Researcher: The target is a DUF6894 domain-containing protein from Caulobacter: MTTFHFDIDSDGAATTEQVDAADAPAAIRQALLLVSEILRDHALCDHTAISLRISVRSQDEQVVWQGSARGLQPVVEDNDVKDPGETRADRPGSNPL

The starting antibody Fv, numbered sequentially along each chain, is: VH: QVQLQESGPGLVKPSETLSLTCTVSGFSIRLFSLHWVRQAPGKGLEWLGVIYSGGSTDYNTPFTSRLTISVDTSKNQFSLKLSSVTAADTAVYYCARGFFRTLDHWGQGTLVTVSS VL: EIVLTQSPDFQSVTPKEKVTITCRASQSVDSYLHWYQQKPDQSPKLLIKHASQLLSGIPSRFSGSGSGTDFTLTINSLEAEDAATYYCQQSDSYPYTFGQGTKLEIK

A model of the two together, with the target as the first chain:
């Protein structure tokens, strides 16, 4: 088992996490699973926008893999100063499956 | 570095609302799910529910009518309210961080006793 | 709801021996099965994630195996500090559920 570092930036919030894996391909598989979980969490929160970046670094500080997911809600222009683009609000009780 | 700490009253009267706060540090709430788990004295672990940074929740079935989990990202806190408590709600309450579909860091736990 | 059944509920074990704890799920959870250790008066500690992935700082005498419905935690050459209650937990779907626990004691 070797330690890898996951540099994660989701919607401006950044963190680095240590993840043990047998090798780089195993660490990359774990990174893919993390991305899928974050995307699932966004869907459960009814968020229509996402900006996600993740990098996998080896012990030698070498980036061995990078991934990103980006979704943008189109900007709605007001002709008469009307409603701005709508974002989904937090909604308690959403049930994932 | 990653830390979670439960706080709140240790004694609650039957029929009242149990209210707890978890204060987190060393990580961004936005990147993780936030969970409550409890353990009755001498018993196993029971998952209560989860909140995501956007405020969406999922509750274990027996608690859907009594449980509210909320988050305040500006304070690095999330909370639990459990209404209409009985002696069966006496337990150690843990907050935990969800990472990679696991509960990878836990608070120390706080005992809440429901008694008159 | 996915029910997890551990076996045995309790085991008294001689140091240096191999211990095997099983967890059976009521339906497939793929690899989303994790193992926690809880020592007396402590919070649970994640040992193994995704059936077989050992967490950093966990002794190599711990290992996990299985997929689908049948999972095993193995402690090769038990040590005194391994006396604890062990829980499996699934995260294939909400609600997350735990097994009832397996208490290990040292003879």
């Amino acid at each position: 088992m070797t330690t890898f570092h996951f540099d994660i930036d989701s919607d401006g919030a950044a963190t680095t996490e240590q993840v043990d894996a047998a090798d780089a391909p195993a660490a990359i598989r774990q990174a893919l699973l993390l991305v899928s979980e974050i995307l699932r969490d966004h869907a459960l929160c009814d968020h229509t926008a996402i900006s996600l970046r993740i990098s996998v670094r080896s012990q030698d500080e070498q980036v061995v893999w990078q991934g990103s997911a980006r979704g943008l809600q189109p900007v709605v222009e007001d002709n008469d100063v009307k409603d701005p683009g709508e974002t989904r609000a937090d909604r308690p009780g959403s049930n994932p499956l | 570095q990653v830390q979670l700490q439960e706080s709140g009253p240790g004694l609650v009267k039957p029929s009242e609302t149990l209210s707890l706060t978890c204060t987190v540090s060393g990580f961004s709430i936005r990147l993780f799910s936030l969970h409550w788990v409890r353990q009755a004295p001498g018993k196993g672990l029971e998952w209560l529910g989860v909140i995501y940074s956007g405020g969406s929740t999922d509750y274990n079935t027996p608690f859907t009518s009594r449980l509210t989990i909320s988050v305040d990202t500006s304070k690095n806190q999330f909370s639990l309210k459990l209404s209409s408590v009985t002696a069966a709600d006496t337990a150690v309450y843990y907050c935990a961080r969800g990472f990679f579909r696991t509960l990878d860091h836990w608070g120390q736990g706080t005992l809440v006793t429901v008694s008159s | 709801e996915i029910v997890l059944t551990q076996s045995p509920d309790f085991q008294s074990v001689t140091p240096k021996e191999k211990v095997t704890i099983t967890c059976r799920a009521s339906q497939s959870v793929d690899s989303y099965l994790h193992w926690y250790q809880q020592k007396p008066d402590q919070s649970p500690k994640l040992l193994i994630k995704h059936a077989s992935q050992l967490l950093s700082g966990i002794p190599s005498r711990f290992s996990g195996s299985g997929s689908g419905t049948d999972f095993t935690l193995t402690i090769n050459s038990l040590e005194a500090e391994d006396a604890a209650t062990y829980y499996c937990q699934q995260s294939d779907s909400y609600p997350y559920t735990f097994g009832q626990g397996t208490k290990l004691e040292i003879k």

Modeller: Every structure and binding effect here is computed rather than measured.

Researcher: How does heavy S56E/light Y32M affect recognition of the target?

Modeller: Predicted recognition suffers. Heavy Ser56 sits against target Cys45 and light Tyr32 grazes target Leu33, but the mutant cannot be placed reliably. Neither substitution can be blamed alone.

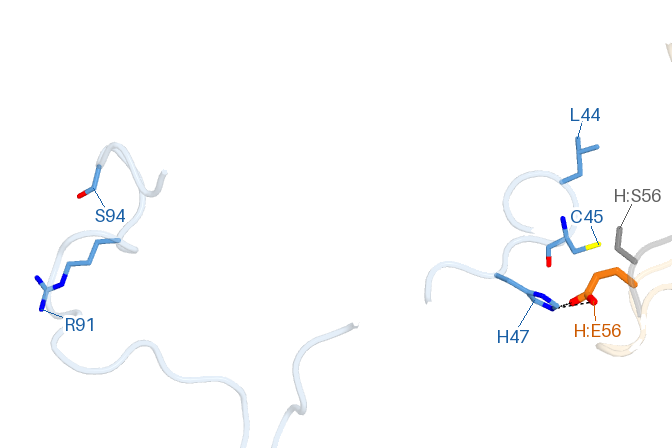
Heavy S56E is shown near target Leu44, Cys45 and His47, with the old side chain gray, the new one orange and target residues blue. Only one of the repeated predictions is pictured each time, with dashes for its possible hydrogen bonds; a bond that most other predictions lack is treated as absent in the text.

Researcher: Is heavy S28D/light Y94F likely to strengthen binding?

Modeller: No, it is predicted to weaken it. Heavy Ser28 only brushes target Ala13, and light Tyr94 has no consistent partner. With the mutant's placement uncertain, these contacts leave the loss unexplained.

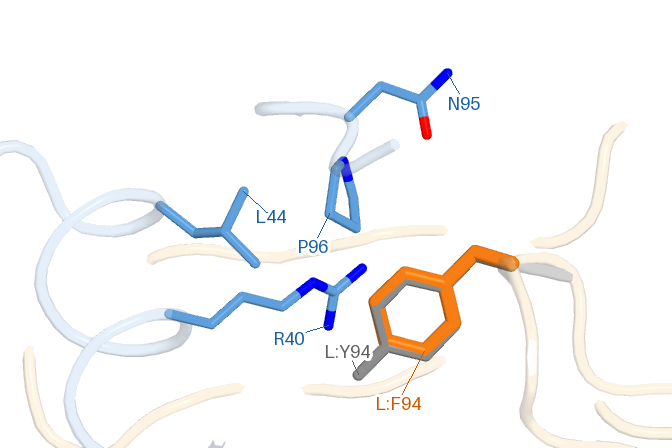
Light Y94F is overlaid on the baseline pose near target Arg40 and Leu44.

Researcher: Relative to the baseline, would heavy R97S be expected to raise or lower binding?

Modeller: Lower it, most likely. Heavy Arg97 forms a salt bridge with target Glu17, which a short, neutral serine cannot replace. That may be why no dependable pose emerges.

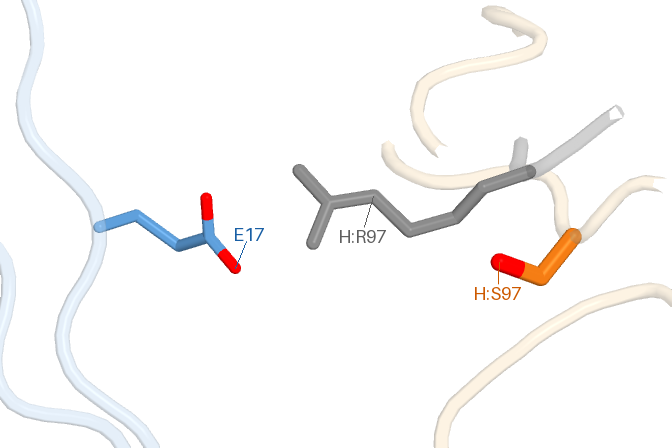
Heavy R97S is shown with target Glu17.

Researcher: Is the light L55F mutant a stronger binder than the baseline?

Modeller: No, it is predicted to be about equivalent, so leucine stays. Light Leu55 skims target Asp20, and phenylalanine finds no lasting contact, suggesting the ring has little to work with.

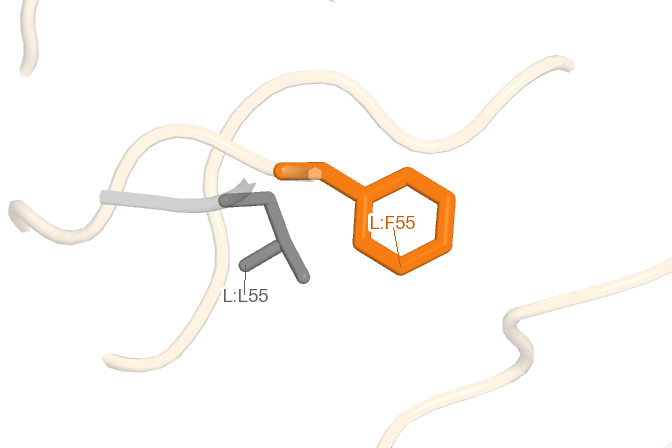
Light L55F is shown with no target residue close enough to draw.

Researcher: Does heavy G54M/F100S weaken the interaction?

Modeller: No, the modelled interaction tightens greatly, and this becomes the baseline. Heavy Gly54 hardly reaches target Cys45, whereas the long, flexible Met54 lies against target Asp41, His42, Cys45 and His47, with a backbone hydrogen bond to Asp41. Heavy Ser100 gives up phenylalanine's packing against target Leu33 and Leu34, but stays against Gln30 and hydrogen-bonds to it.

Nearby, heavy Tyr52 gains target Glu37, and the heavy Ser53 backbone bonds to Asp41. Heavy Phe99 trades target Glu17 for Phe6, and heavy Arg101 loses its salt bridge to Glu37. This mutant alone cannot divide the credit between the substitutions.

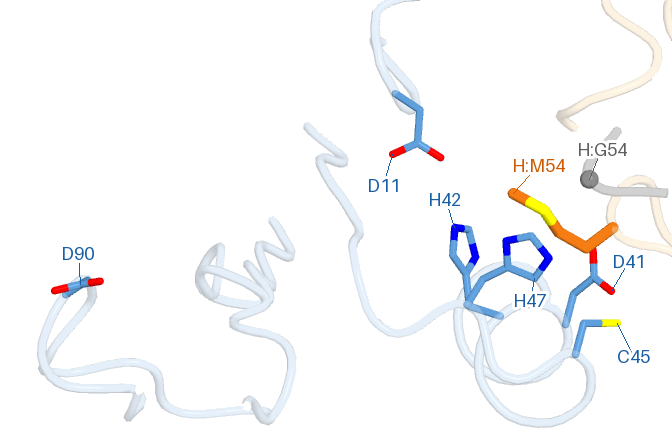
Heavy G54M is shown with target Asp41, His42, Cys45 and His47.

Researcher: What does heavy D58T do to recognition?

Modeller: Recognition is predicted to suffer. Heavy Asp58 forms a salt bridge with target Arg40, which threonine merely brushes. The missing negative charge is the likely cause.

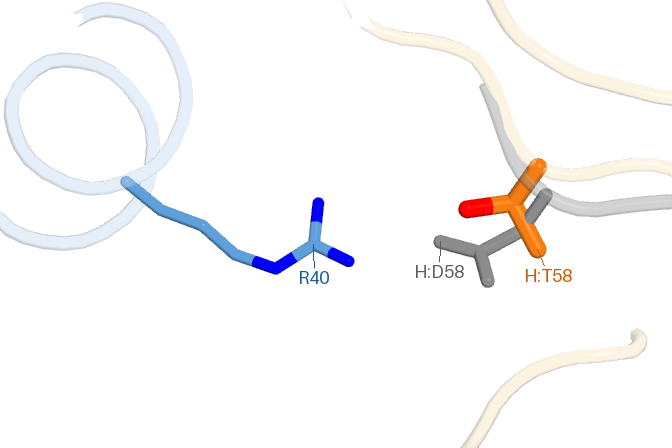
Heavy D58T is shown with target Arg40.

Researcher: Is heavy G55A likely to strengthen binding?

Modeller: No, predicted binding weakens. Both residues lightly touch target Asp41 and Cys45, and light Ser56 even gains a hydrogen bond to target Asp20, so contacts do not explain it. Perhaps the loop needs a backbone shape that glycine adopts more easily.

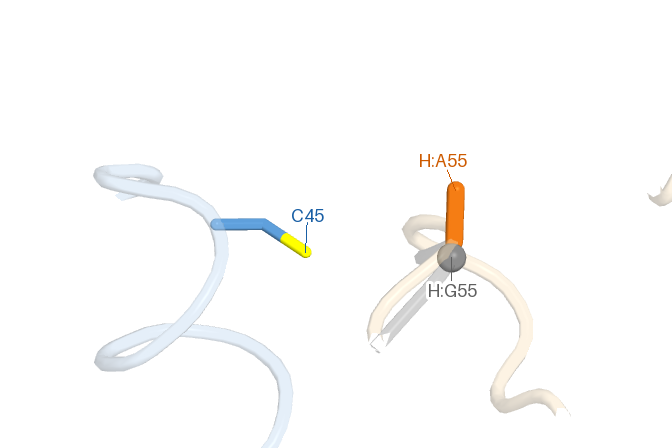
Heavy G55A is shown with target Cys45.

Researcher: Would heavy Y52N be expected to raise or lower binding?

Modeller: Lower it sharply, by prediction. Heavy Tyr52 rests against target Glu37 and Asp41; asparagine keeps only Asp41, adding a hydrogen bond. The pose shifts, heavy Ser53 and Met54 lose their hold on Asp41, and heavy Arg101 approaches the similarly charged target Arg40. The ring seems to help seat the whole loop.

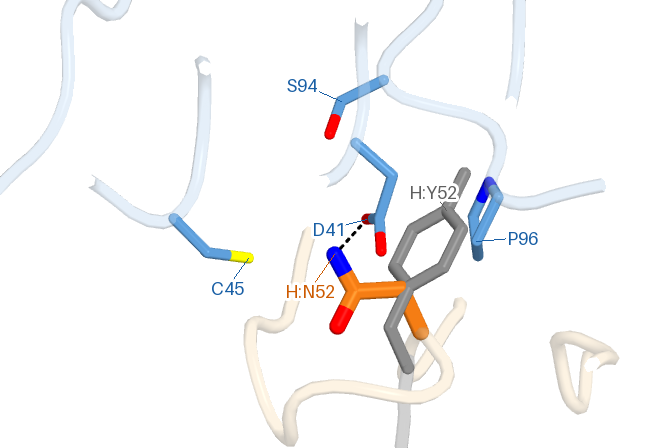
Heavy Y52N is shown near target Asp41 and Cys45, with the old binder overlaid on the new pose.

Researcher: Is the heavy Y52K mutant a stronger binder than the baseline?

Modeller: No, it is predicted to be far weaker, with no trustworthy pose. Lysine might seem suited to the acidic target Glu37 and Asp41, but its charge apparently cannot replace the ring's broad packing surface.

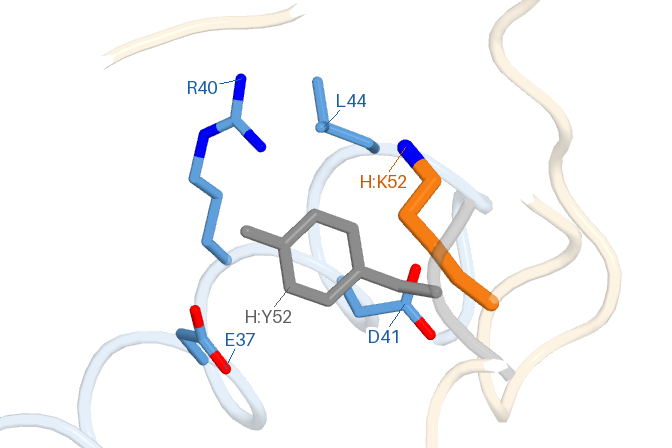
Heavy Y52K is shown with target Glu37, Arg40 and Asp41.

Researcher: Does heavy M54G weaken the interaction?

Modeller: Yes, the computed interaction weakens. Glycine keeps the backbone bond to target Asp41 but loses the packing on Asp41, His42, Cys45 and His47, and heavy Ser53 loses its bond too. This reversal isolates methionine as a contributor to the earlier gain.

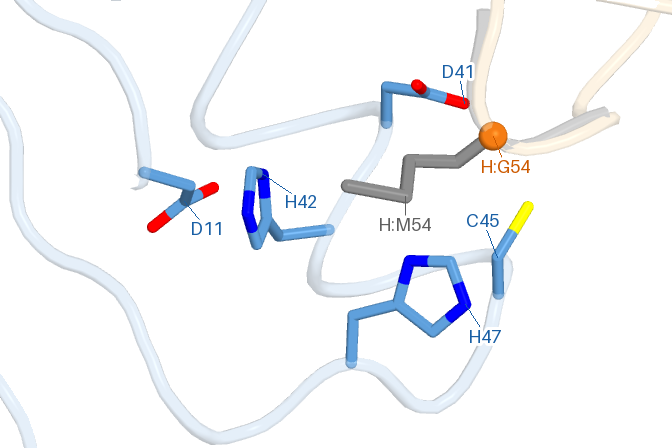
Heavy M54G is shown with target Asp41, His42, Cys45 and His47.

Researcher: How does heavy G55Y affect recognition?

Modeller: Predicted recognition suffers badly. Heavy Gly55 just reaches target Asp41 and Cys45, and the mutant cannot be positioned with confidence. Together with alanine's result, this suggests a turn that tolerates side chains poorly.

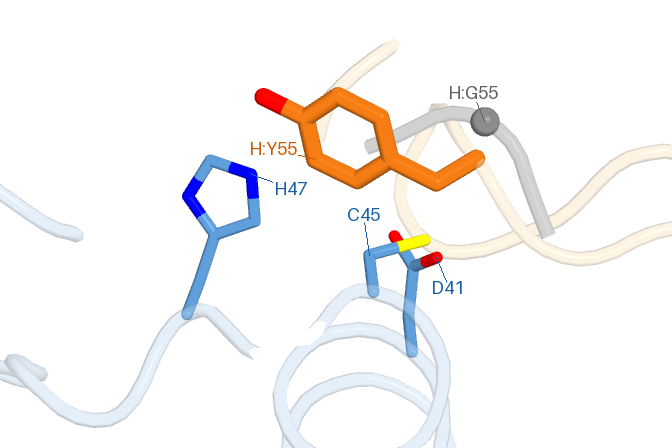
Heavy G55Y is overlaid on the baseline pose near target Asp41, Cys45 and His47.

Researcher: Is light K49L likely to strengthen binding?

Modeller: No, it is predicted to be neutral, so lysine stays. This framework lysine hydrogen-bonds to target Gln30 and the Asp20 backbone, while leucine holds no steady contact. Light Ser56 also loses its backbone bond to Asp20, but light Ser31 gains a hydrogen bond to target Arg29, which may partly compensate.

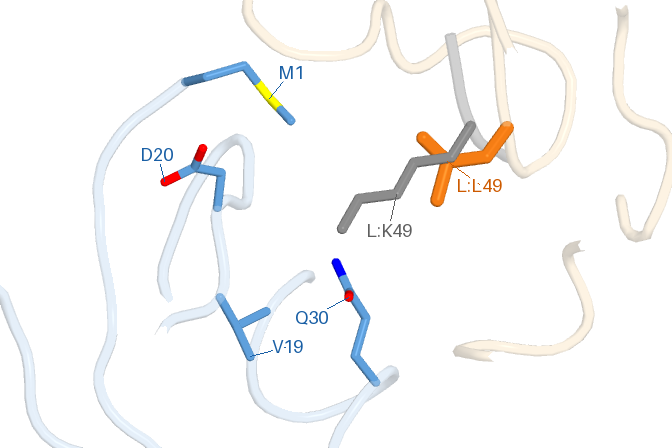
Light K49L is shown with target Asp20 and Gln30.

Researcher: Would heavy F32R/D58L be expected to raise or lower binding?

Modeller: Lower it greatly, the prediction says, and the pose is unresolved. Heavy Phe32 lies against target Glu17, and heavy Asp58 pairs with target Arg40. Losing that pair plausibly hurts, as with D58T, but the share due to F32R is unknown.

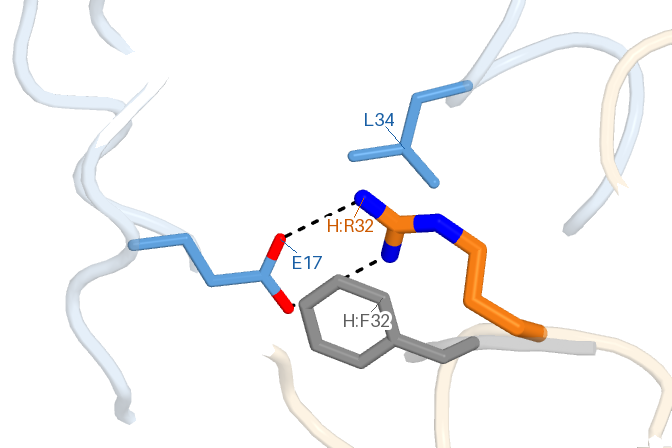
Heavy F32R is shown with target Glu17 and Leu34.

Researcher: Is the heavy S100I mutant a stronger binder than the baseline?

Modeller: Yes, it is predicted to be stronger and is carried forward. Isoleucine gives up serine's hydrogen bond to target Gln30 but covers Gln30, Leu33 and Leu34, while heavy Phe99 switches from target Phe6 back to Glu17. A nonpolar side chain probably suits these helical leucines. Phenylalanine reaches the same residues, though no mutant compares it directly with isoleucine.

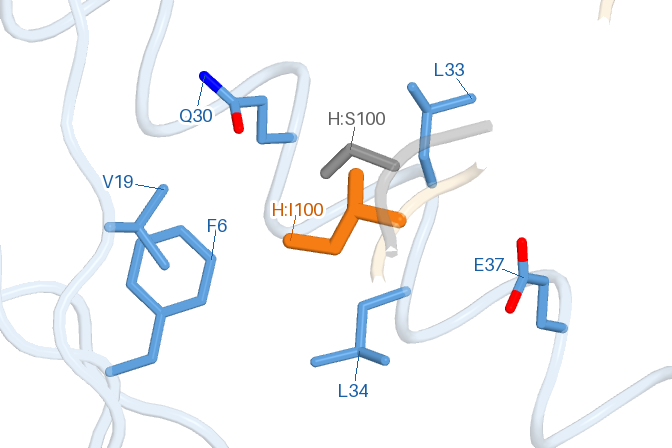
Heavy S100I is shown with target Gln30, Leu33 and Leu34.

Researcher: Does heavy G55E/F99Y weaken the interaction?

Modeller: Yes, the modelled interaction weakens. Heavy Glu55 grazes target Asp41 and Cys45, as glycine does. Heavy Tyr99 exchanges packing on target Glu17, Val19 and Leu34 for a hydrogen bond to the Gln18 backbone, and heavy Ser28 gains target Thr15. Either the lost packing or the lost glycine could be responsible.

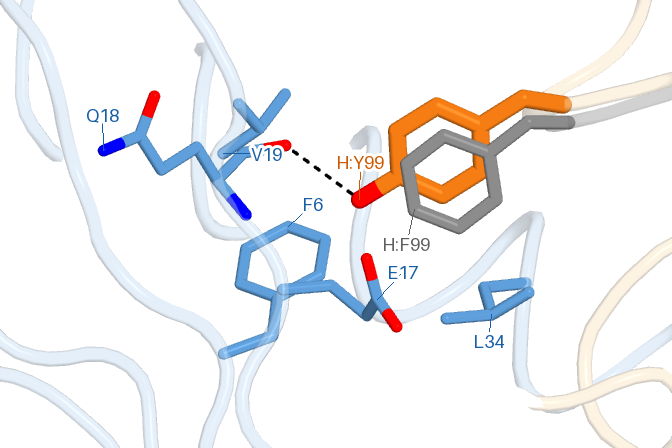
Heavy F99Y is shown with target Glu17, Gln18, Val19 and Leu34.

Researcher: What is the effect of heavy Y52F/R101S on recognition?

Modeller: Predicted recognition suffers. Heavy Phe52 preserves the packing on target Glu37 and Asp41. Heavy Arg101 brushes target Leu33 and Glu37, and serine only Glu37. These small differences do not reveal whether the hydroxyl, the arginine or both matter.

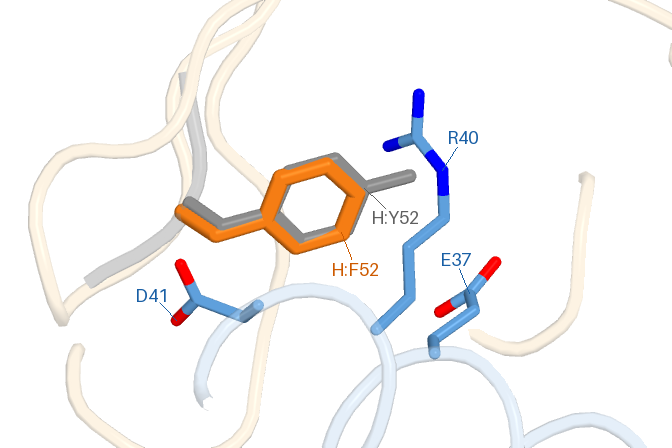
Heavy Y52F is shown with target Glu37, Arg40 and Asp41.

Researcher: Is light L54S likely to strengthen binding?

Modeller: Yes, that is the prediction, and it joins the baseline. Leucine skims target Met1, serine skims Met1 and Asp20, and light Tyr32 loses its packing on target Leu33. The contacts offer no clear reason for the gain.

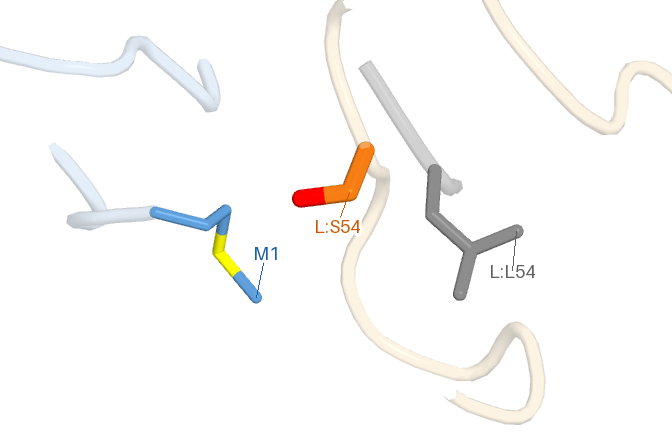
Light L54S is shown with target Met1.

Researcher: Would heavy L31V be expected to raise or lower binding?

Modeller: Raise it, by prediction, so valine is kept. Both side chains rest on target Ile8 and Thr15. The smaller, branched valine may fit these strands better, though the contacts are unchanged.

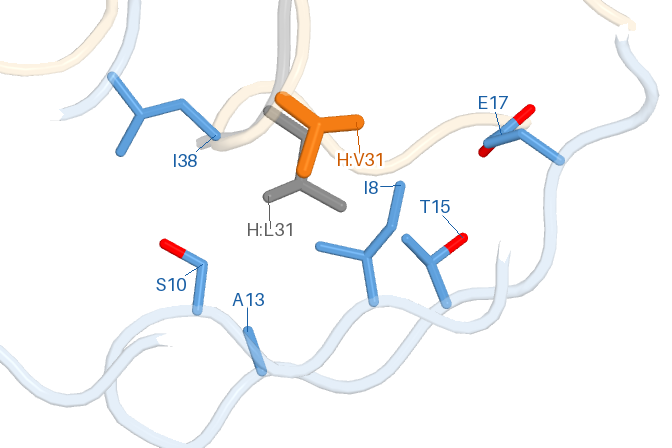
Heavy L31V is shown with target Ile8 and Thr15.

Researcher: Which design comes out best overall?

Modeller: The one carrying heavy L31V/G54M/F100I and light L54S. It has a confidently modelled interface and is predicted to bind far better than the start: VH: QVQLQESGPGLVKPSETLSLTCTVSGFSIRVFSLHWVRQAPGKGLEWLGVIYSMGSTDYNTPFTSRLTISVDTSKNQFSLKLSSVTAADTAVYYCARGFIRTLDHWGQGTLVTVSS VL: EIVLTQSPDFQSVTPKEKVTITCRASQSVDSYLHWYQQKPDQSPKLLIKHASQSLSGIPSRFSGSGSGTDFTLTINSLEAEDAATYYCQQSDSYPYTFGQGTKLEIK

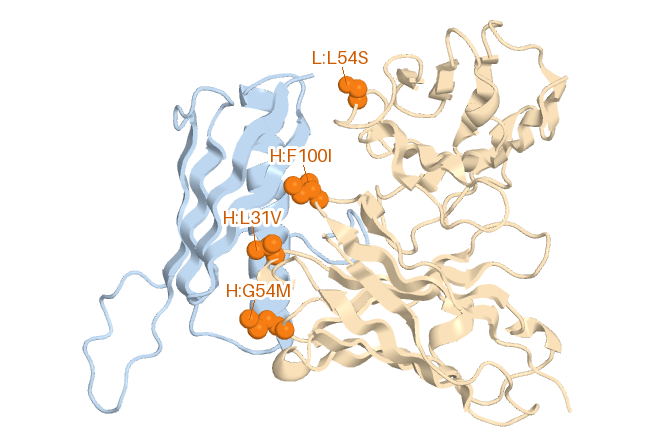
The final complex is shown with the target pale blue, the binder pale orange and side chains that differ from the start as orange spheres.

Researcher: What does this target want from a binder?

Modeller: The predictions favor a heavy CDR2 seated on the target helix around Asp41: tyrosine at 52, methionine at 54 reaching toward His42 and Cys45, and aspartate at 58 opposite Arg40. Glycine is preferred at heavy 55, while heavy Ser53 and Ser56 hydrogen-bond to Asp41.

They also favor nonpolar heavy Phe99 and Ile100 over target Val19, Leu33 and Leu34, and compact heavy Val31 against target Ile8 and Thr15. Heavy Arg97 is worth keeping, although its salt bridge is not among the final contacts. The light chain adds polar contacts around target Asp20 and Gln30, prefers serine to leucine at 54, and tolerates the substitutions at 49 and 55.

They argue against adding a side chain at heavy 55, replacing the heavy 52 ring with asparagine or lysine, and removing the charge at heavy 58 or 97.